Biochemist: The target is a PilZ domain-containing protein from Methylobacterium: MNERRIDERRRKDEAGLIAIDEHTTLPCIIYDISASGVRLILPETALVPDTFILHSACIEGIEVCRVVWRSDETIGATFSRTAA

The starting nanobody, numbered sequentially along its chain, is: QVQLQESGGGLVQAGDSLRLSCAASGRTFSIGRSGWFRQAPGKEREFVAGIRLLLGRTHYADFVKGRFTISRDNVKNTVYLQMNSLKPEDTAVYYCAARRRYFGDFSEGDFDYWGQGTQVTVSS

Predicted starting complex, target first:
């Protein structure tokens, strides 16, 4: 049975940067992370495109993310497979 | 790597207002927590007010609610404490503190960076 390792969320409380374009990043907090995705906190989630790049010290390299849901101050996103 | 510098302290009369500022330099930015603590002669340092910088969430010690307001300007990397209706009992050295993590409490031991302090003296 797939135990859904994505169900194991590790609270991170780490700084992150969401890249909007080559000149613009938005600061965020990585609230928690799992194998499949991340929850992010930031003040204006509507500014984040549906697909975005996330940078953080707690993530090796960069992660391409896809928004699953958003509220005013929180984004739930999945890690996308690398775009070809 | 974060340096904090308080300003705005001084001698005032009871009932007056003062605004303290805490300017951060180095790699301080809008993500962590900041707070004000105070220490009167012969007393332990105590929490006054705190703020979680990214979203601006504020927290106050019971004894100062309603008289003091903490705020921040993330563009200037500065945190403020507006102190109204000052009493002689508010006389203390006021310290700015910071932690680069957003979550956590406002206990003295949870902060990594401290300013040198600014004296506030309220005469009756």
């Amino acid at each position: 049975m797939n135990e859904r390792r994505i169900d194991e969320r590790r609270r991170k409380d780490e700084a992150g940067l969401i890249a909007i374009d080559e000149h613009t990043t938005l600061p965020c907090i990585i609230y928690d992370i799992s194998a499949s995705g991340v929850r992010l906190i930031l003040p204006e989630t509507a500014l984040v495109p549906d697909t975005f790049i996330l940078h953080s010290a707690c993530i090796e390299g960069i992660e391409v993310c896809r928004v699953v849901w958003r509220s005013d101050e929180t984004i739930g996103a999945t890690f996308s497979r690398t775009a070809a | 790597q974060v340096q904090l510098q308080e300003s705005g302290g001084g001698l005032v009369q009871a009932g007056d207002s003062l605004r303290l500022s805490c300017a951060a330099s180095g790699r301080t930015f809008s993500i962590g927590r900041s707070g004000w603590f105070r220490q009167a002669p012969g007393k332990e340092r105590e929490f006054v007010a705190g703020i979680r910088l990214l979203l601006g969430r504020t927290h106050y010690a019971d004894f100062v609610k309603g008289r003091f307001t903490i705020s921040r300007d993330n563009v200037k990397n500065t945190v403020y404490l507006q102190m109204n209706s000052l009493k002689p009992e508010d006389t203390a050295v006021y310290y700015c503190a910071a932690r680069r993590r957003y979550f956590g409490d406002f206990s003295e031991g949870d902060f990594d960076y401290w300013g040198q302090g600014t004296q506030v003296t309220v005469s009756s």

Structural biologist: All structures here are computer models, and the effects on binding are predicted from them rather than measured.

Biochemist: What do R101->I and F103->I do in the nanobody's CDR3?

Structural biologist: They are predicted to weaken binding relative to the starting design, our reference. A positive charge and an aromatic ring give way to branched hydrocarbons, but neither design docks convincingly, so no contacts explain the difference.

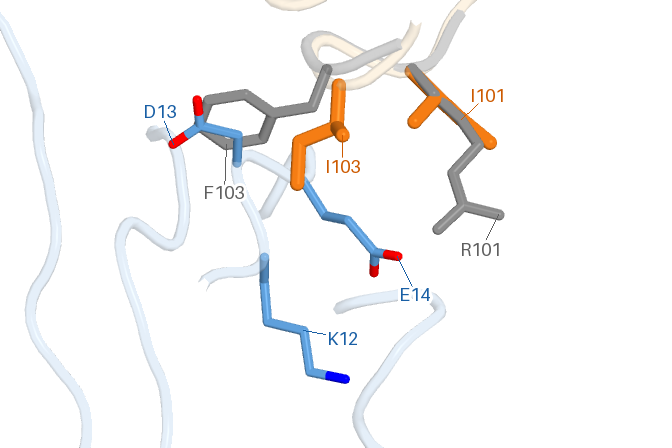
R101->I and F103->I near target K12, D13 and E14, with the old binder overlaid on the new pose, old side chains gray, new ones orange and target residues blue. These views use one predicted model apiece and draw its polar contacts as dashes; the text goes by what most predictions agree on, which may be fewer bonds.

Biochemist: How about L54->V in CDR2 with Y102->P in CDR3?

Structural biologist: This pair is predicted to be harmful. Valine shortens the side chain and proline constrains the backbone, though without a reliable pose I can't say which matters.

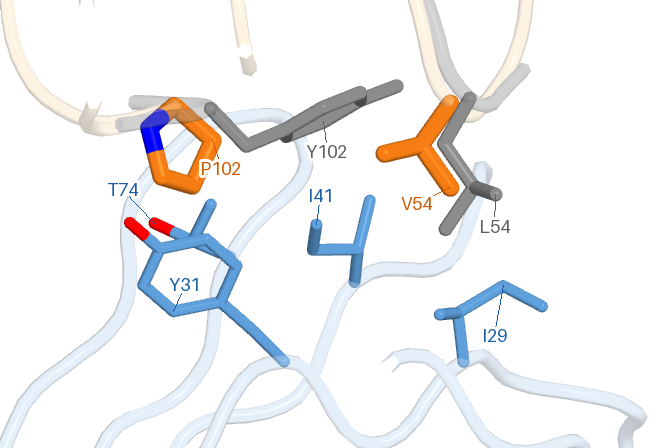
L54->V and Y102->P near target I29, Y31 and I41, with the old binder overlaid on the new pose.

Biochemist: And L55->K alone, in CDR2?

Structural biologist: Weaker binding is predicted. A hydrophobic side chain becomes a charged one, but the nanobody's placement is uncertain with either.

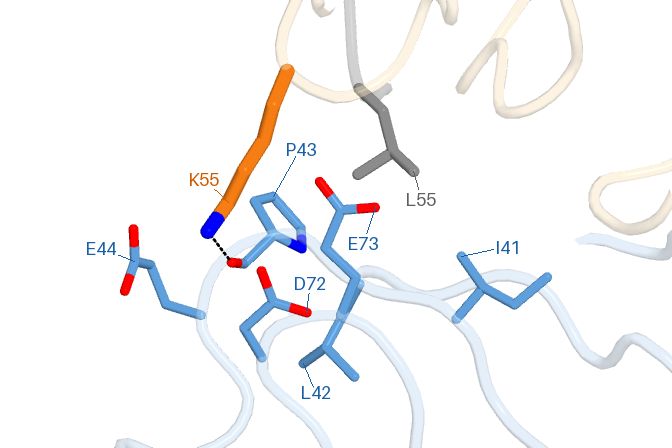
L55->K near target I41, L42, P43 and E73.

Biochemist: What about F29->L in CDR1 with R57->N in CDR2?

Structural biologist: Together they are predicted to be harmful. The design gives up a ring and a positive charge, and there is still no dependable interface to interpret.

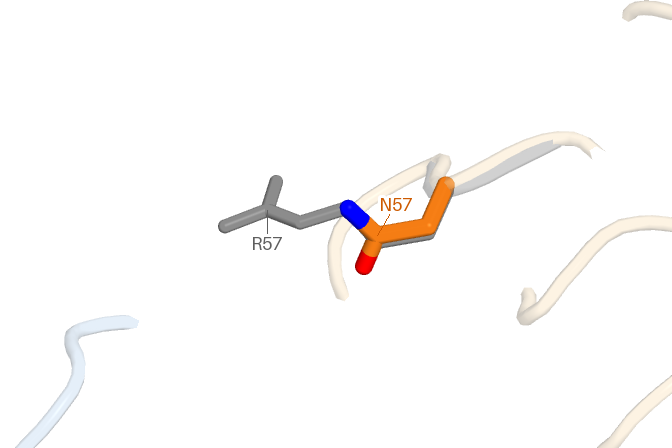
R57->N, with the old binder overlaid on the new pose and no target residue close enough to draw.

Biochemist: Suppose we combine L54->H and F103->V.

Structural biologist: That is predicted to weaken binding. Position 54 becomes more polar and 103 smaller, but the docking remains unresolved. The starting design stays the reference.

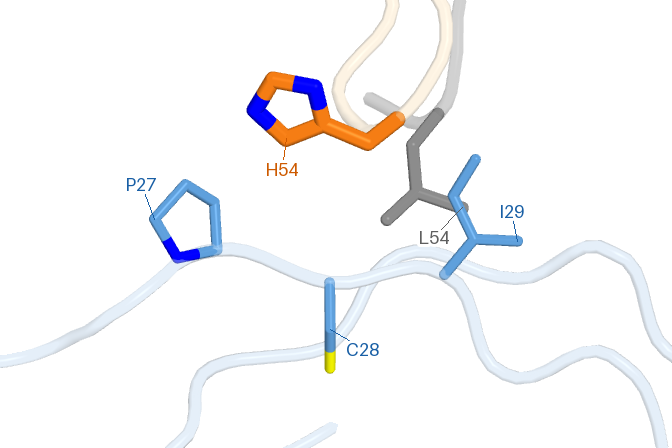
L54->H near target P27, C28 and I29, with the old binder overlaid on the new pose.

Biochemist: What happens with I31->V in CDR1 and R101->K in CDR3?

Structural biologist: They are predicted to strengthen binding, and this design becomes the reference. A credible pose now emerges. The nanobody's V31 rests against target A15, while K101 lies along target D13, hydrogen-bonds to its backbone and forms a salt bridge with target E14. Lysine suits that acidic stretch, but arginine is positive too, so fit may matter alongside charge. I can't divide the credit between the mutations.

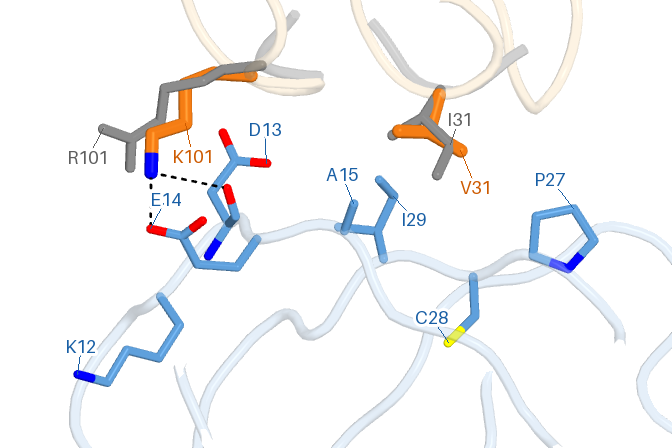
R101->K and I31->V near target D13, E14, A15 and I29.

Biochemist: From there, what do L54->E and F103->Y do?

Structural biologist: They are predicted to weaken binding sharply. In the reference, L54 sits against target P27, C28, I29 and P43. F103 contacts target R11, D13, Y31 and I41, and its backbone hydrogen-bonds to D13. The mutant has no reliable pose. A carboxylate on that nonpolar patch is a plausible cause, though tyrosine's added hydroxyl could also interfere.

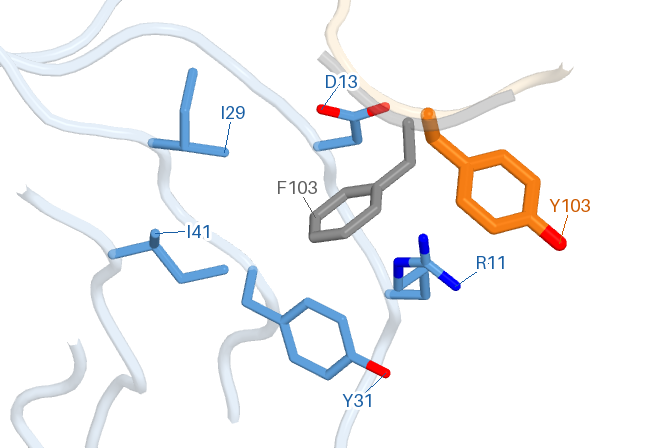
F103->Y overlaid on the reference pose, near target R11, D13, Y31 and I41.

Biochemist: And Y102->F with F103->L, side by side in CDR3?

Structural biologist: The prediction is much weaker binding. In the reference, Y102 leans on target I29 and, like F103, bonds to target D13 through its backbone. After the mutations, the docking becomes uncertain. Both side chains remain hydrophobic, so perhaps the hydroxyl at 102 or the flat ring at 103 helps position the loop.

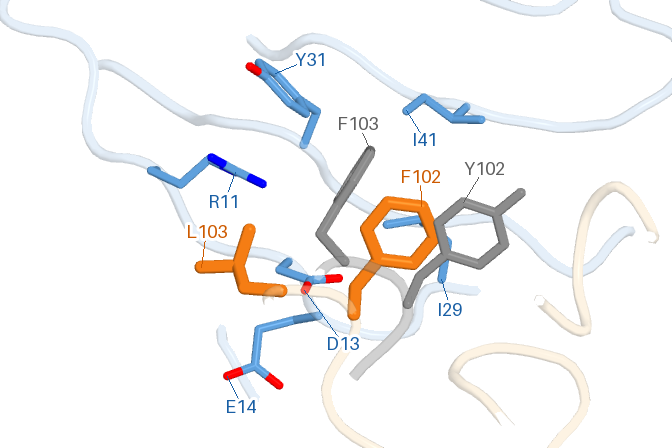
Y102->F and F103->L overlaid on the reference pose, near target D13, I29, Y31 and I41.

Biochemist: What does V31->F do by itself?

Structural biologist: It is predicted to be harmful. Valine touches target A15, whereas phenylalanine leaves the model without a clear binding mode. The larger ring may be hard to accommodate with the loops as they are in this design.

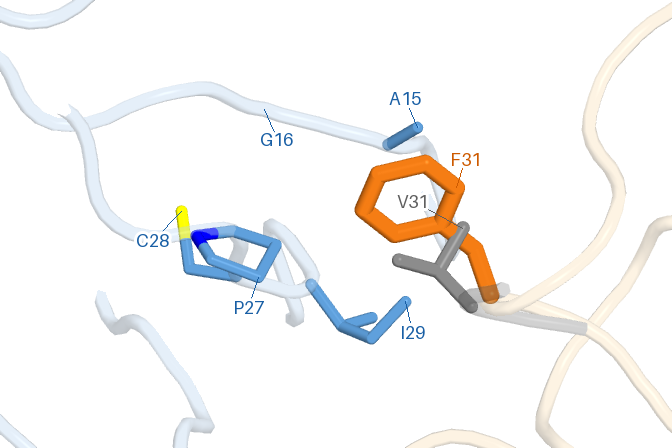
V31->F near target A15, P27, C28 and I29.

Biochemist: How does R100->D in CDR3 fare?

Structural biologist: It is predicted to be helpful, and we carry it forward in the reference. Neither arginine nor aspartate makes a consistent target contact here. Elsewhere, the nanobody's L55 gains a contact with target L42. Reversing the charge might shift how the loops settle, but the contacts don't establish a mechanism.

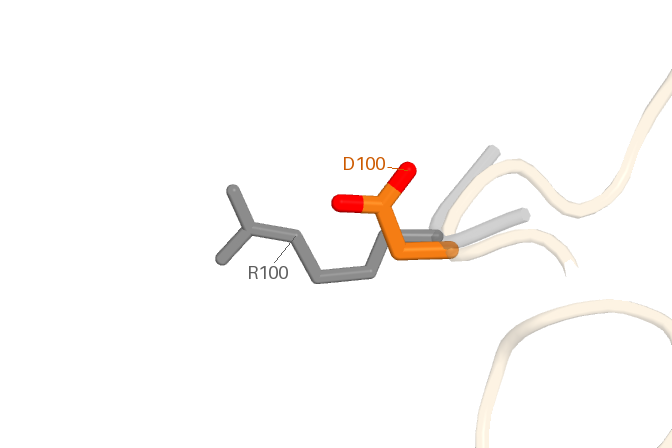
R100->D, with no target residue close enough to draw.

Biochemist: What about F103->R on that background?

Structural biologist: Binding is predicted to weaken greatly. Phenylalanine lies against target D13, Y31 and I41, with its backbone bonded to D13; arginine yields no trustworthy pose. Although an aspartate is nearby, I infer that this spot favors a nonpolar ring against the tyrosine and isoleucine over a flexible, charged group. Since this mutation comes alone, it is direct evidence about position 103.

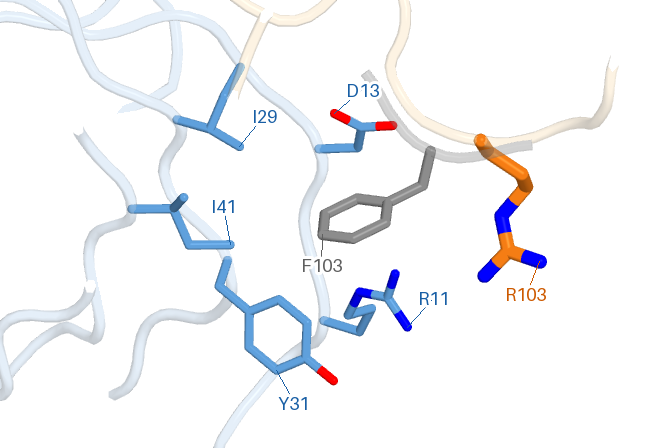
F103->R overlaid on the reference pose, near target D13, Y31 and I41.

Biochemist: And S30->R in CDR1 with L55->S in CDR2?

Structural biologist: That combination is predicted to be very harmful. The reference's S30 only grazes target P27, while L55 nestles against target I41, L42, P43 and E73. The mutant no longer docks convincingly. Serine is too small and polar to cover that largely hydrophobic surface, which may explain it, although arginine at 30 could contribute.

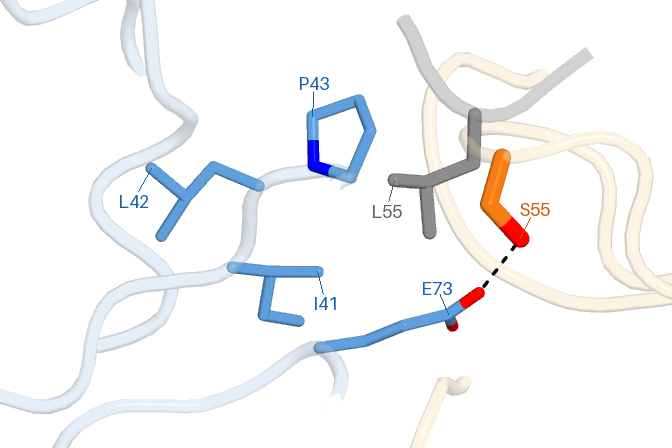
L55->S near target I41, L42, P43 and E73.

Biochemist: What do S30->I and V31->F do together?

Structural biologist: They are predicted to strengthen binding, and both enter the reference. I30 packs against target P27, which serine hardly reaches. F31 keeps valine's contacts with target A15 and I29 and extends to P27 and C28, so CDR1 covers more of this nonpolar patch.

Biochemist: How does that square with V31->F alone?

Structural biologist: That design has S30 and R100, whereas this one has I30 and D100. Either difference might let the ring settle, so its predicted value depends on context.

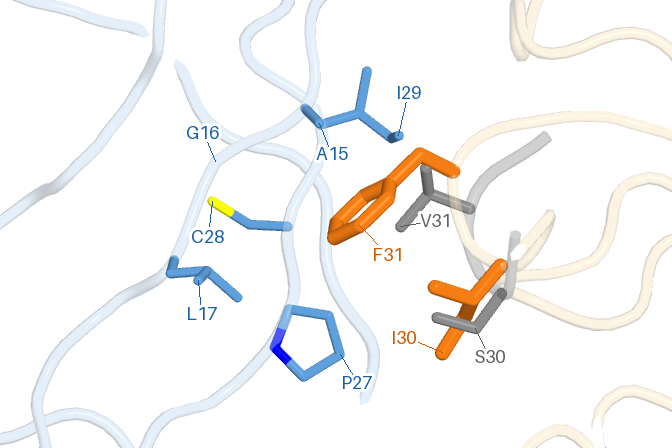
S30->I and V31->F near target A15, P27, C28 and I29.

Biochemist: What about F31->R with R57->K?

Structural biologist: A large loss of binding is predicted. In the reference, F31 covers target A15, P27, C28 and I29, and R57 forms a salt bridge with target E73. With the mutations, no pose is dependable. Arginine puts a charge on a nonpolar surface, and lysine, though still positive, has less reach and different hydrogen-bonding geometry. Either could be responsible.

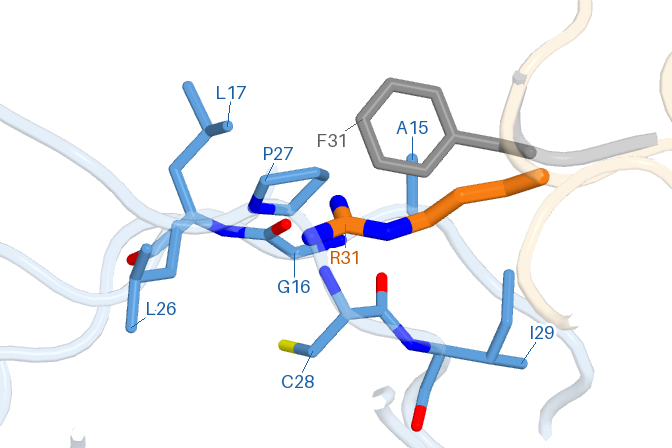
F31->R overlaid on the reference pose, near target A15, P27, C28 and I29.

Biochemist: And F31->D with Y102->I?

Structural biologist: These are predicted to weaken binding severely. Both original rings contact target I29, and Y102's backbone bonds to target D13; the mutant's placement is uncertain. Aspartate probably suits the hydrophobic patch poorly, while isoleucine's branching near the backbone could disturb CDR3.

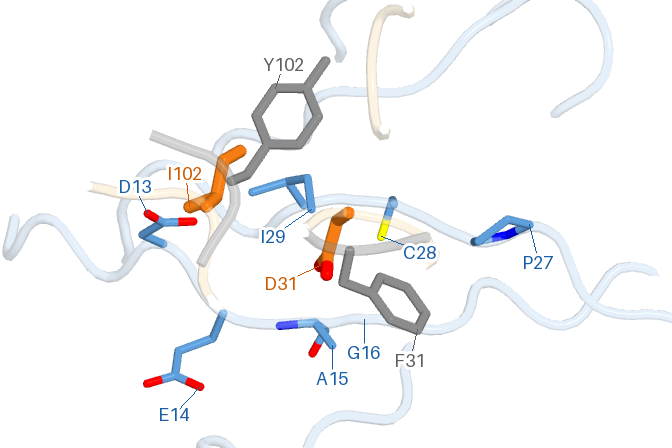
F31->D and Y102->I overlaid on the reference pose, near target D13, A15, P27 and I29.

Biochemist: How do L55->R and R57->K fare in CDR2?

Structural biologist: The pair is predicted to be strongly harmful. The reference has L55 against target I41, L42 and P43, and both residues contact target E73, but the mutant lacks a credible pose. That glutamate might seem to invite another positive charge, yet leucine's hydrophobic packing may matter more, consistent with L55->K earlier. R57->K never appears alone, so its share is unknown.

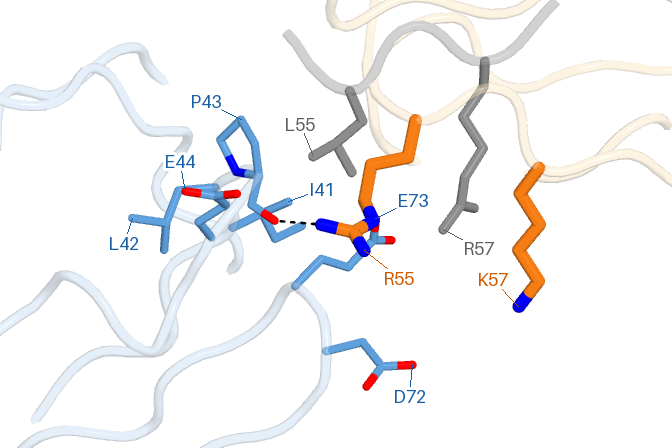
L55->R and R57->K near target I41, L42, P43 and E73.

Biochemist: What about F31->G with Y102->I?

Structural biologist: Much weaker binding is predicted, and the docking turns ambiguous. Glycine removes the side chain covering target A15, P27, C28 and I29, and may loosen CDR1. Because Y102->I also replaces a ring that contacts target I29, I can't isolate the cause.

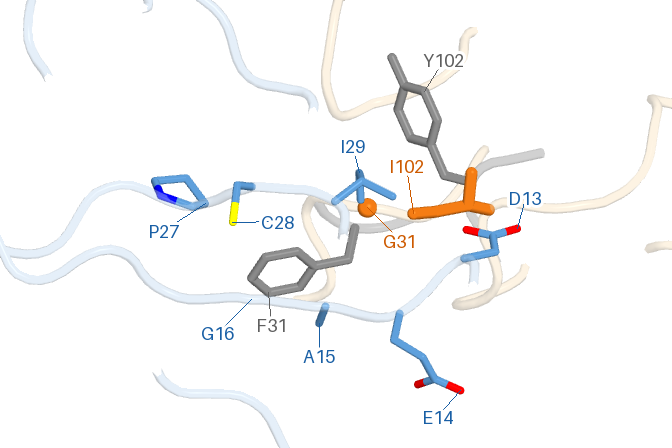
F31->G and Y102->I overlaid on the reference pose, near target D13, A15, P27 and I29.

Biochemist: Which design is best overall?

Structural biologist: The current reference, with S30->I, I31->F, R100->D and R101->K relative to the start. It is predicted to bind far better than the starting nanobody, with moderate confidence in its interface. Its sequence is: QVQLQESGGGLVQAGDSLRLSCAASGRTFIFGRSGWFRQAPGKEREFVAGIRLLLGRTHYADFVKGRFTISRDNVKNTVYLQMNSLKPEDTAVYYCAARDKYFGDFSEGDFDYWGQGTQVTVSS

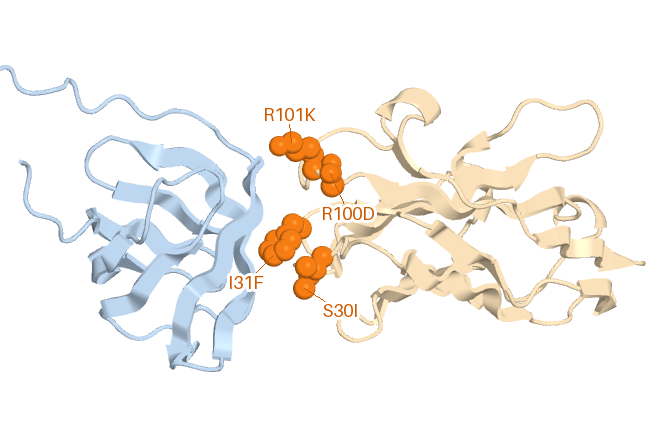
The whole final complex, with the target pale blue, the nanobody pale orange and side chains that differ from the start as orange spheres.

Biochemist: So what does this target want from a binder?

Structural biologist: The predictions favor hydrophobic coverage bordered by salt bridges. The nanobody's I30, F31 and L54 cover the target's strand from P27 to I29, with F31 favored in the company of I30 and D100. L55 supplies a nonpolar side chain for target I41, L42 and P43. In CDR3, aromatic Y102 meets target I29 and F103 meets target Y31 and I41, while both backbones bond to target D13. K101 and R57 provide positive partners for target E14 and E73, respectively. Aspartate is favored over arginine at 100, apparently indirectly.

The models argue against charges at nanobody positions 31, 54, 55 and 103, against removing the bulk at 31 or 55, and against assuming that similar residues can replace Y102, F103 or R57. Much of that evidence comes from paired mutations, so the warnings are firmest for lysine at 55 and arginine at 103, each examined alone.